User: The target is mitochondrial endonuclease G from Protostomia.

Target sequence: MIGKVAGTAAIAGISFLAGKYSNDDLPIFRNVQSATNVPMNQIQVSEPMTVKPASLNADAMGPSRSAEIMKHGYPGFTNVRTYEDFVLSYDYKTRTAHWVCEHLTPERLKHAEGVDRKLCEFKPDITFPQKFLSQNTDYKCSGFDRGHLAAAGNHRKSQLAVDQTFYLSNMSPQVGRGFNRDKWNDLEMHCRRVAKKMINSYIITGPLYLPKLEGDGKKYIKYQVIGDNNVAVPTHFFKVALFEVTPGKFELESYILPNAVIEDTVEISKFHVPLDAVERSAGLEIFARLDPKSIVKENGAKKGGLLW

Starting minibinder: RLTPSQRRLLEQYLSLKAELEEAKRRLRRRSSSSSSSDSDDDSRRLRRLIATIAPMIEMYLYLFEMMLQDDDDD

This is the structural model for those sequences.
Amino acid sequence: MIGKVAGTAAIAGISFLAGKYSNDDLPIFRNVQSATNVPMNQIQVSEPMTVKPASLNADAMGPSRSAEIMKHGYPGFTNVRTYEDFVLSYDYKTRTAHWVCEHLTPERLKHAEGVDRKLCEFKPDITFPQKFLSQNTDYKCSGFDRGHLAAAGNHRKSQLAVDQTFYLSNMSPQVGRGFNRDKWNDLEMHCRRVAKKMINSYIITGPLYLPKLEGDGKKYIKYQVIGDNNVAVPTHFFKVALFEVTPGKFELESYILPNAVIEDTVEISKFHVPLDAVERSAGLEIFARLDPKSIVKENGAKKGGLLW
Amino acid sequence: RLTPSQRRLLEQYLSLKAELEEAKRRLRRRSSSSSSSDSDDDSRRLRRLIATIAPMIEMYLYLFEMMLQDDDDD
Repeated sequence: MIGKVAGTAAIAGISFLAGKYSNDDLPIFRNVQSATNVPMNQIQVSEPMTVKPASLNADAMGPSRSAEIMKHGYPGFTNVRTYEDFVLSYDYKTRTAHWVCEHLTPERLKHAEGVDRKLCEFKPDITFPQKFLSQNTDYKCSGFDRGHLAAAGNHRKSQLAVDQTFYLSNMSPQVGRGFNRDKWNDLEMHCRRVAKKMINSYIITGPLYLPKLEGDGKKYIKYQVIGDNNVAVPTHFFKVALFEVTPGKFELESYILPNAVIEDTVEISKFHVPLDAVERSAGLEIFARLDPKSIVKENGAKKGGLLW
Repeated sequence: RLTPSQRRLLEQYLSLKAELEEAKRRLRRRSSSSSSSDSDDDSRRLRRLIATIAPMIEMYLYLFEMMLQDDDDD
């Protein structure tokens, strides 16, 4: 009935970027003031990486990179990290992300000289507590690939950006041949190809754990876990791409793919789903700040009415 | 009656059902013809296609039923 917008909006009133006058997470607002209904857990300096722009010479007066990426809203607020070129929400229980969000432009998709994916190493993001990490040993001999959620090929403007796509927090167990190396890669390439022709593109990717009705008449969510840390193997993956075709007008594509071998003749359009189906399945609000009337095409079909 | 989202899910479901039945028909026809190496390769390809499509049909049916239960038809 009533959406969750009010809850997240009230909490978001504490998060801020500009004016980080006392930006350490130490005790300035560590509940030393009387307890209030303002959630203090959002007063972390979640933006320090964006305040410290590297040789890109980003001006602190302009919007942070994370604000650019998340322009159309956060799907959720659990354990968020703002990496150099994408934003990620981490799920401690599954040892995988809940979602990642990327912002692409034709310029950002160019491959900068000297950036080499072969230099990247898969490693955990140790800014998360040790007890919630996955390790490379969880994937070794598991039968699954370390599958990127934020695709490495989208982030080749700097070595730091592509390196961070190799954090294990950005990995999820994916079927290798037939999925990660095939149809999932096809979807990544499709989104990249389209994004090269758009003003801005925003991509949200994450795992799903879909229920299945079993022979006893009951519904179960069954998923494998791998390694000593019980990293969850998703049953499906979603990808939602929002393409800004002209200023303020968008085309949306939403996909759910099974984490399984997919015959290569099946076109990615067979996996189109309504955005609402992704949201309900993932428990996320995707692009919540976007005006729905600004979407002029969804999954290849024109929306009614001309916007001029 | 059906929302655009529900209609799209139903359309995908029906399309996949049709493709599944066509793939099964082609597999049955090829297995009864000559046993050339091309026929064996075609049969393996059709089996992989069927193995892809059947779970997708179940997924779309689930999504359709989920959207049907929670959607107030406007």

Advisor: All structures and binding effects here are computed predictions, not experimental measurements.

User: What is the predicted impact of L63F with D70Q on binding strength?

Advisor: It decreases. In the binder's second helix, Phe63 keeps leucine's contact with target Ile256 and also reaches Val273 and Ala277. However, neutral Gln70 cannot form the salt bridge Asp70 makes with target Arg280, and binder Met59 loses target His236. These losses may outweigh the ring's extra reach.

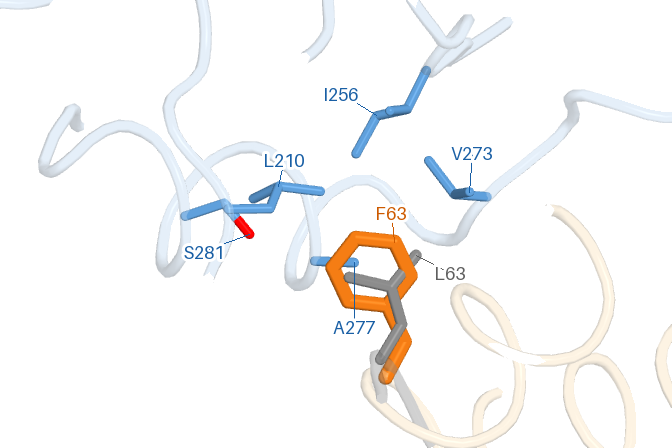
L63F near target Ile256, Val273 and Ala277, with the old side chain gray, the new one orange and target residues blue. Only one of the repeated predictions is pictured each time, with dashes for its possible hydrogen bonds; the text follows the consensus of the predictions, so the two can differ.

User: Do T52N and L63A reduce the predicted affinity?

Advisor: Yes, sharply, and the mutant cannot be placed reliably on the target. In the baseline, still the starting design, Thr52 rests against target Ile262 and hydrogen-bonds to the Glu263 backbone. Asparagine lacks threonine's methyl group, and alanine is probably too short to replace Leu63 against target Ile256. Either could be responsible.

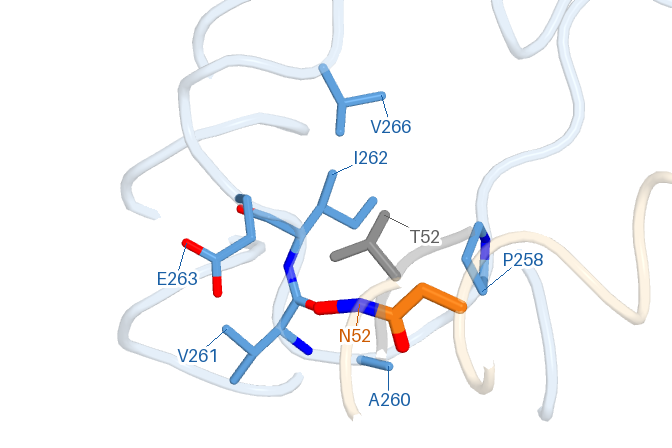
T52N beside target Ile262 and Glu263.

User: Characterise the modelled effect of Y60I with D70E.

Advisor: Unfavourable: predicted binding suffers. Binder Tyr60 hydrogen-bonds to the backbone of target Lys270 and His272 and leans on Val273. Isoleucine has no hydroxyl and only grazes Val273, a plausible cause. Binder Glu70 preserves the salt bridge to target Arg280, though it sits near the like-charged Asp276.

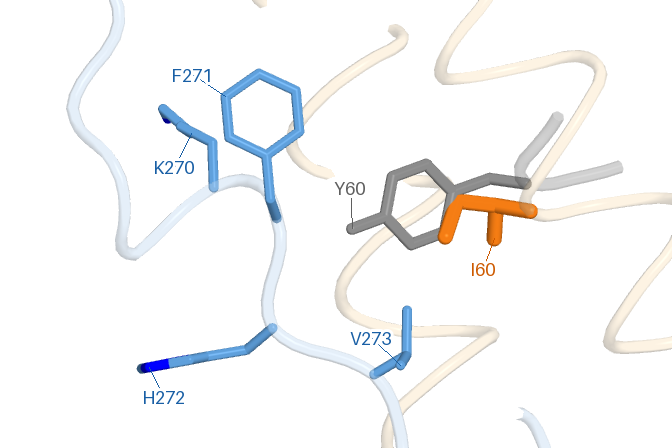
Y60I near target Lys270, His272 and Val273.

User: Suppose someone swapped in R8E and L49F. Would that be an upgrade?

Advisor: No, it is predicted to be more of a wash. Both original residues only skim the target. Glu8, in the binder's first helix, now touches target Pro274 and hydrogen-bonds to Asn299, but lies close to the negative Glu298. Binder Phe49 settles against target Val266. The added contacts bring no net gain, so the baseline stays.

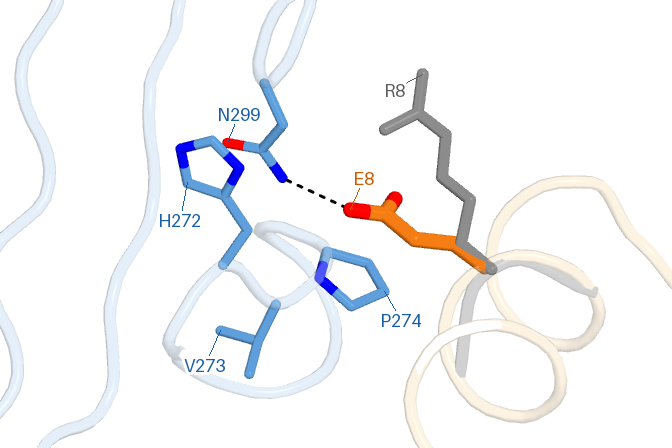
R8E near target Pro274 and Asn299, with the old binder laid onto the new pose.

User: Would ordering R8A with Q12N give me a better binder?

Advisor: No, an equivalent one is expected. Binder Ala8 has no lasting contact, but Arg8 had little to lose. Where binder Gln12 hydrogen-bonds to the backbone of target Lys270, Asn12 bonds to that of His272. One backbone bond seems to substitute for the other, and the baseline is unchanged.

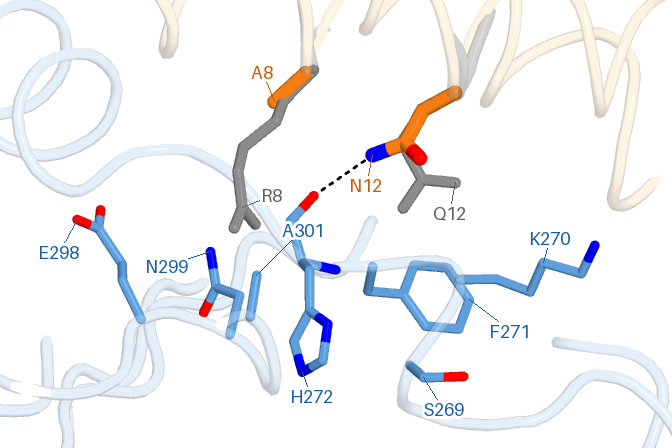
Q12N and R8A near target Lys270, His272, Glu298 and Asn299.

User: What do M66H and M67K do to binding strength?

Advisor: Predicted strength falls steeply, and no dependable bound structure emerges. In the baseline, these methionines cover a target helix, Met66 at Ala277 and Arg280, and Met67 at Asp276 and Ala277. Polar replacements probably suit the small, nonpolar Ala277 poorly, and lysine may also be repelled by Arg280.

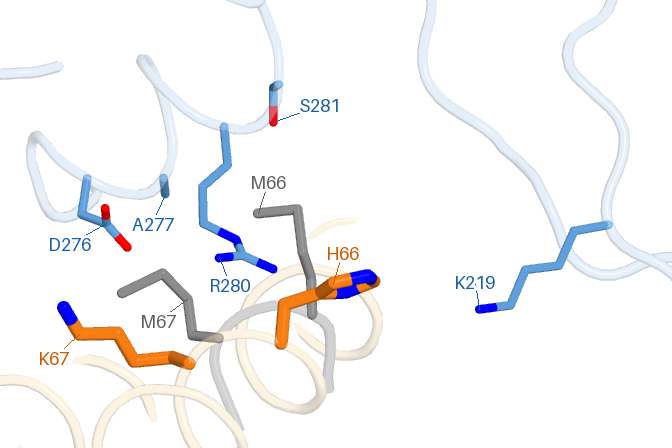
M67K and M66H near target Asp276, Ala277 and Arg280.

User: Does S5R with Q12E lower the affinity?

Advisor: Yes, the predicted drop is large, and the binder's placement becomes uncertain. Small binder Ser5 sits against target Pro274, where arginine may be too bulky. Glutamate at binder position 12 cannot donate the hydrogen bond that glutamine offers the target's Lys270 backbone. Without a reliable structure, both explanations are tentative.

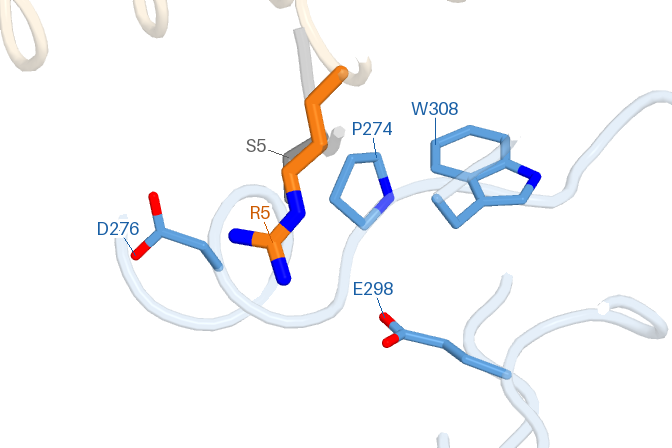
S5R beside target Pro274, Asp276 and Glu298.

User: How would you characterise R48H with M66L?

Advisor: As unfavourable for predicted binding. Binder Arg48 forms a salt bridge with target Glu263, which the shorter, mostly neutral histidine only brushes. Binder Leu66 keeps methionine's contact with target Arg280 but loses Ala277. Reach may matter at both positions.

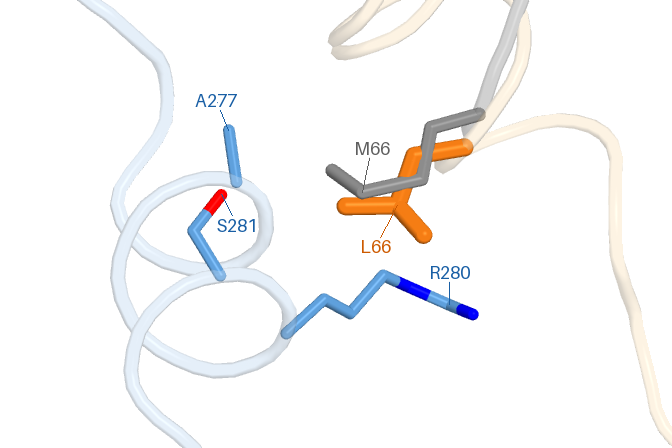
M66L near target Ala277 and Arg280.

User: Would swapping in L49T and T52M be an upgrade?

Advisor: No, a major downgrade is predicted. Binder Leu49 is only loosely in contact, and Thr49 has no persistent partner. Binder Met52 touches target Val266 but gives up threonine's contact with Ile262 and its hydrogen bond to the Glu263 backbone. This target loop appears to prefer threonine's compact mix of hydroxyl and methyl.

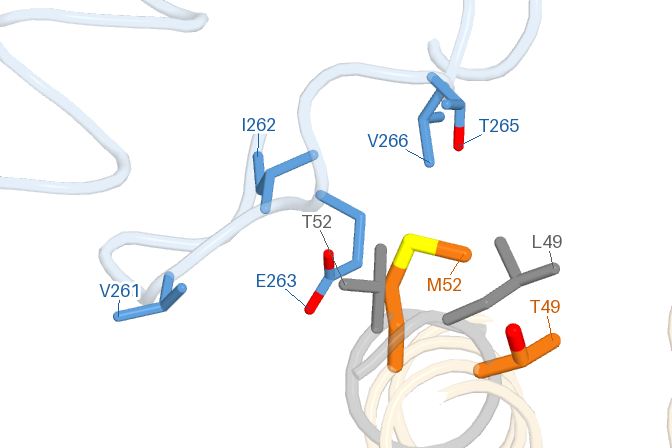
T52M and L49T near target Ile262, Glu263 and Val266.

User: Would I get a better binder by ordering Q12E with R45A?

Advisor: No, a much worse one is predicted. Binder Glu12 loses the bond to the target's Lys270 backbone and finds no stable replacement. Ala45 removes the binder's faint contact with target Glu263, along with a positive charge near it. Both mutants carrying Q12E fare badly, which casts suspicion on glutamate without isolating it.

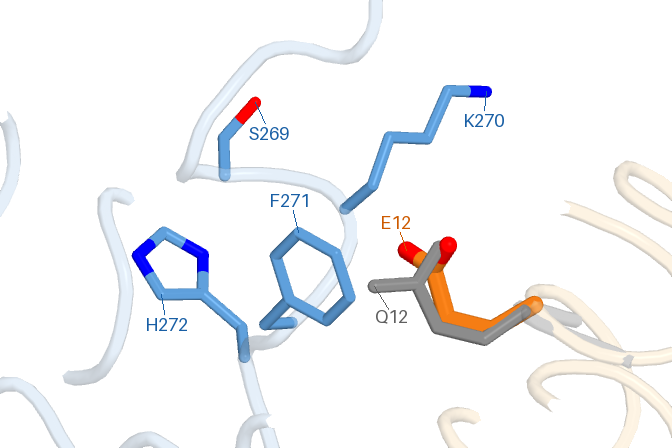
Q12E near target Ser269, Lys270 and His272.

User: Identify the impact of Q12L and M67R on binding strength.

Advisor: Modelled strength decreases greatly. Binder Leu12 cannot hydrogen-bond through its side chain and just grazes target Lys270 and His272. Binder Arg67 gives up methionine's contacts with target Asp276 and Ala277, only brushing the like-charged Arg280, and binder Met66 loses Ala277 too. Both helices seem to lose their hold, despite minor new contacts elsewhere.

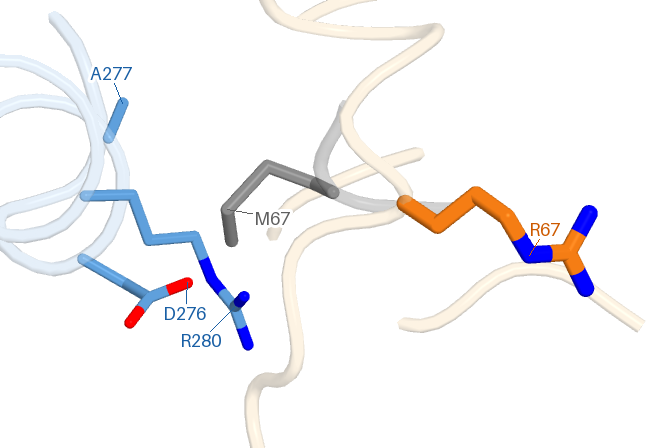
M67R near target Asp276, Ala277 and Arg280.

User: Do R45M and L63V reduce the affinity?

Advisor: Yes, severely in the prediction, which yields no trustworthy complex. Methionine removes the binder's charge near target Glu263. Valine is shorter than binder Leu63 and less suited to a helix, so it may fail to reach target Ile256. That echoes the L63A mutant, although both carry a second mutation.

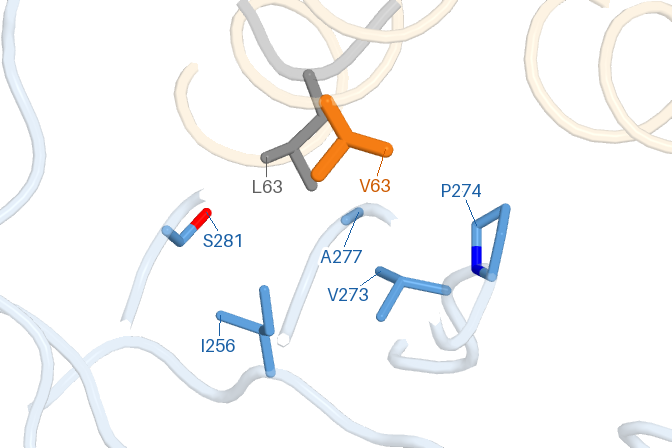
L63V near target Ile256, Val273 and Ala277.

User: Characterise the effect of E19Q with M59Q.

Advisor: Strongly unfavourable: predicted binding suffers, and the arrangement of the two proteins is unresolved. Gln19 lacks the charge behind binder Glu19's salt bridge to target Lys270. Gln59 puts a polar amide where binder Met59 lies against His236 and Ile256 on the target's strands. Similar size is apparently not enough in at least one of these places.

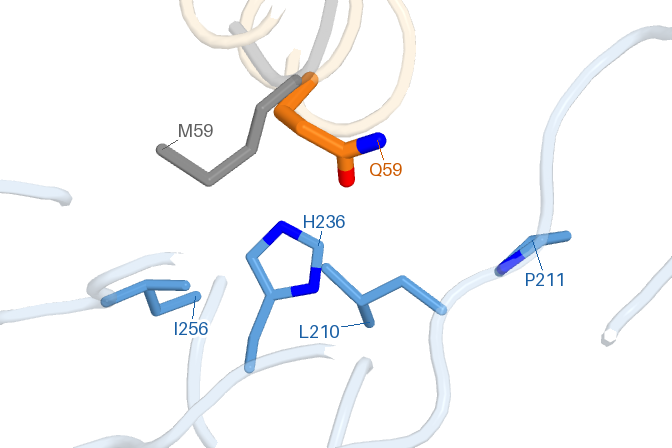
M59Q near target His236 and Ile256.

User: Suppose M56L and L63M went in. Is that an upgrade?

Advisor: No, a predicted downgrade. Binder Leu56 keeps target Phe271 but loses methionine's contact with Lys270. Binder Met63 extends from target Ile256 to Val273 and Ala277. Meanwhile, binder Glu58 loses its salt bridge to target Lys212, and binder Met59 trades His236 for Leu210. As with Phe63, the extra reach may come at its neighbours' expense.

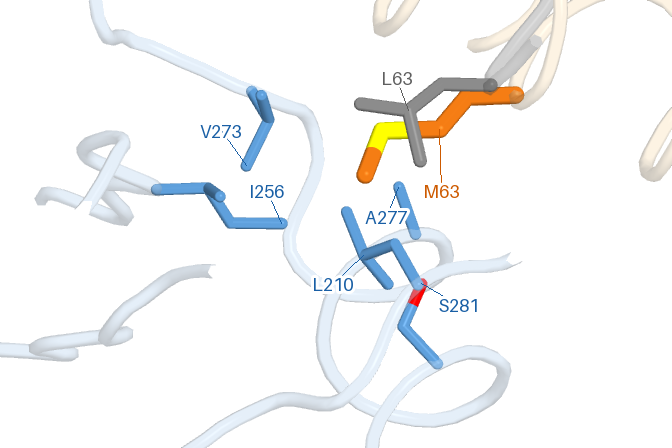
L63M near target Ile256, Val273 and Ala277.

User: Would ordering R45K with Y62Q improve on what I have?

Advisor: No, a worse binder is expected. Binder Lys45 keeps arginine's charge and marginal contact with target Glu263. Binder Tyr62 lays its ring against target Pro211, whereas glutamine only skims that area. The binder's Glu58, Met59 and Leu63 also lose target Lys212, His236 and Ile256 respectively, suggesting that the ring helps seat this stretch of helix.

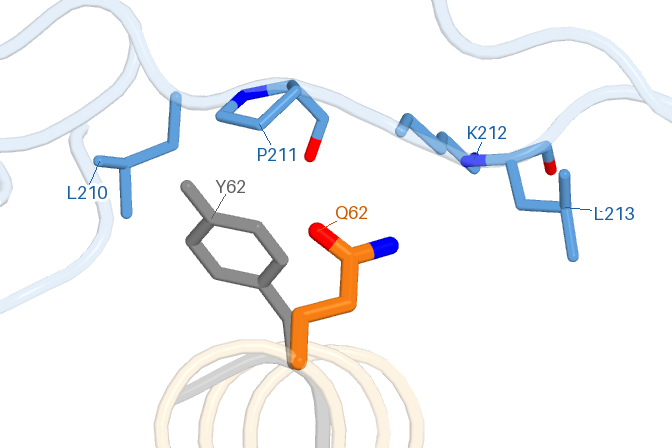
Y62Q near target Pro211, Lys212 and Leu213.

User: What is the impact of L16S with P55M on binding strength?

Advisor: Predicted strength increases, and this mutant becomes the baseline. Binder Pro55 has no steady partner, while Met55 reaches target Pro258 and Ala260. Covering that nonpolar patch and removing a proline from the helix may both help. Binder Ser16 gives up only leucine's slight touch on target Lys270. Elsewhere, binder Gln12 now bonds to the target's His272 backbone, while binder Tyr60 loses His272 and Val273. Met55 is the likelier contributor, but is not tested alone.

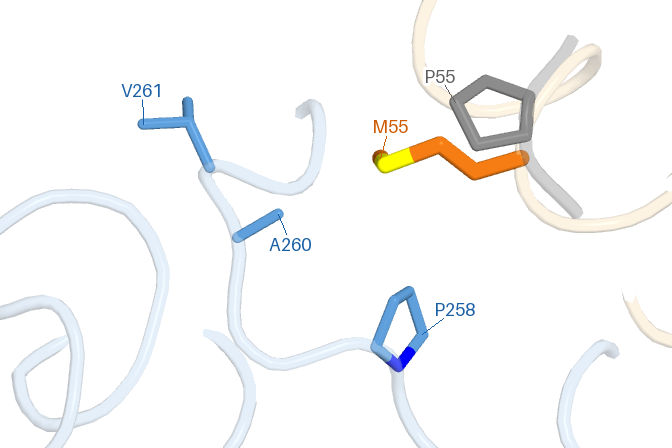
P55M near target Pro258, Ala260 and Val261.

User: On that baseline, do Q12K and D70E reduce the affinity?

Advisor: No, they are predicted to raise it, and both are kept. Binder Lys12 replaces glutamine's bond to the target's His272 backbone with bonds to the Ser269 and Lys270 backbone, while lying against His272. Its positive tip should suit backbone carbonyl oxygens. Binder Ser16 gains a hydrogen bond to target Lys270, and binder Met56 reaches Pro258. Binder Glu70 loses the salt bridge to target Arg280, so the contacts point to Lys12, though they cannot prove it.

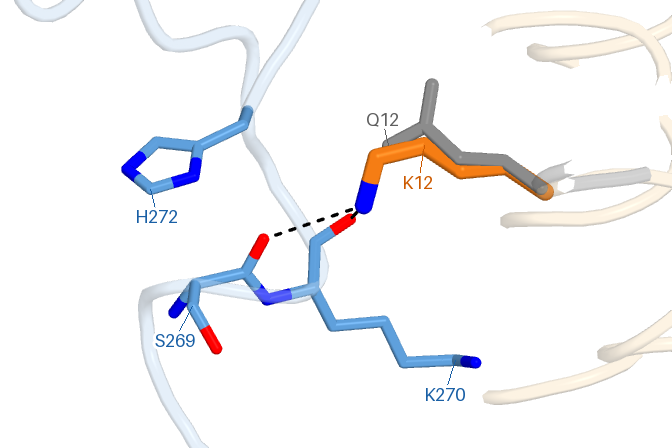
Q12K near target Ser269, Lys270 and His272.

User: Which design comes out best, and what does this target want?

Advisor: The best predicted binder carries Q12K, L16S, P55M and D70E, and its interface is modelled with confidence.

Final sequence: RLTPSQRRLLEKYLSSKAELEEAKRRLRRRSSSSSSSDSDDDSRRLRRLIATIAMMIEMYLYLFEMMLQEDDDD

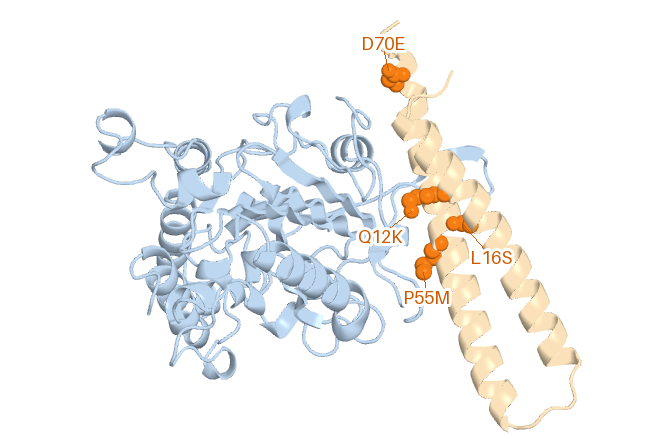
The final complex, with the target pale blue, the binder pale orange and side chains that differ from the start as orange spheres.

The predictions favor a largely nonpolar face on the binder's second helix. Met55 and Met56 cover the area around target Pro258, Met59 and Leu63 meet Ile256, Tyr62 rests on Pro211, and Met66 and Met67 flank Ala277. On the first helix, Ser5 and Leu9 sit against target Pro274.

Around that face, they favor hydrogen-bond donors for the target's backbone: binder Lys12 and Tyr60 near Lys270, and Thr52 at Glu263. They also favor complementary charges, with binder Glu19 facing target Lys270, and binder Arg45 and Arg48 facing Glu263. Binder position 8 looks tolerant, and the salt bridge from position 70 appears dispensable in the final design.

The predictions argue against glutamate or leucine at binder position 12, shrinking Leu63, replacing Thr52 or either interface tyrosine, and putting polar residues at 59, 66 or 67. Because every mutant pairs two mutations, these preferences for individual positions remain inferences.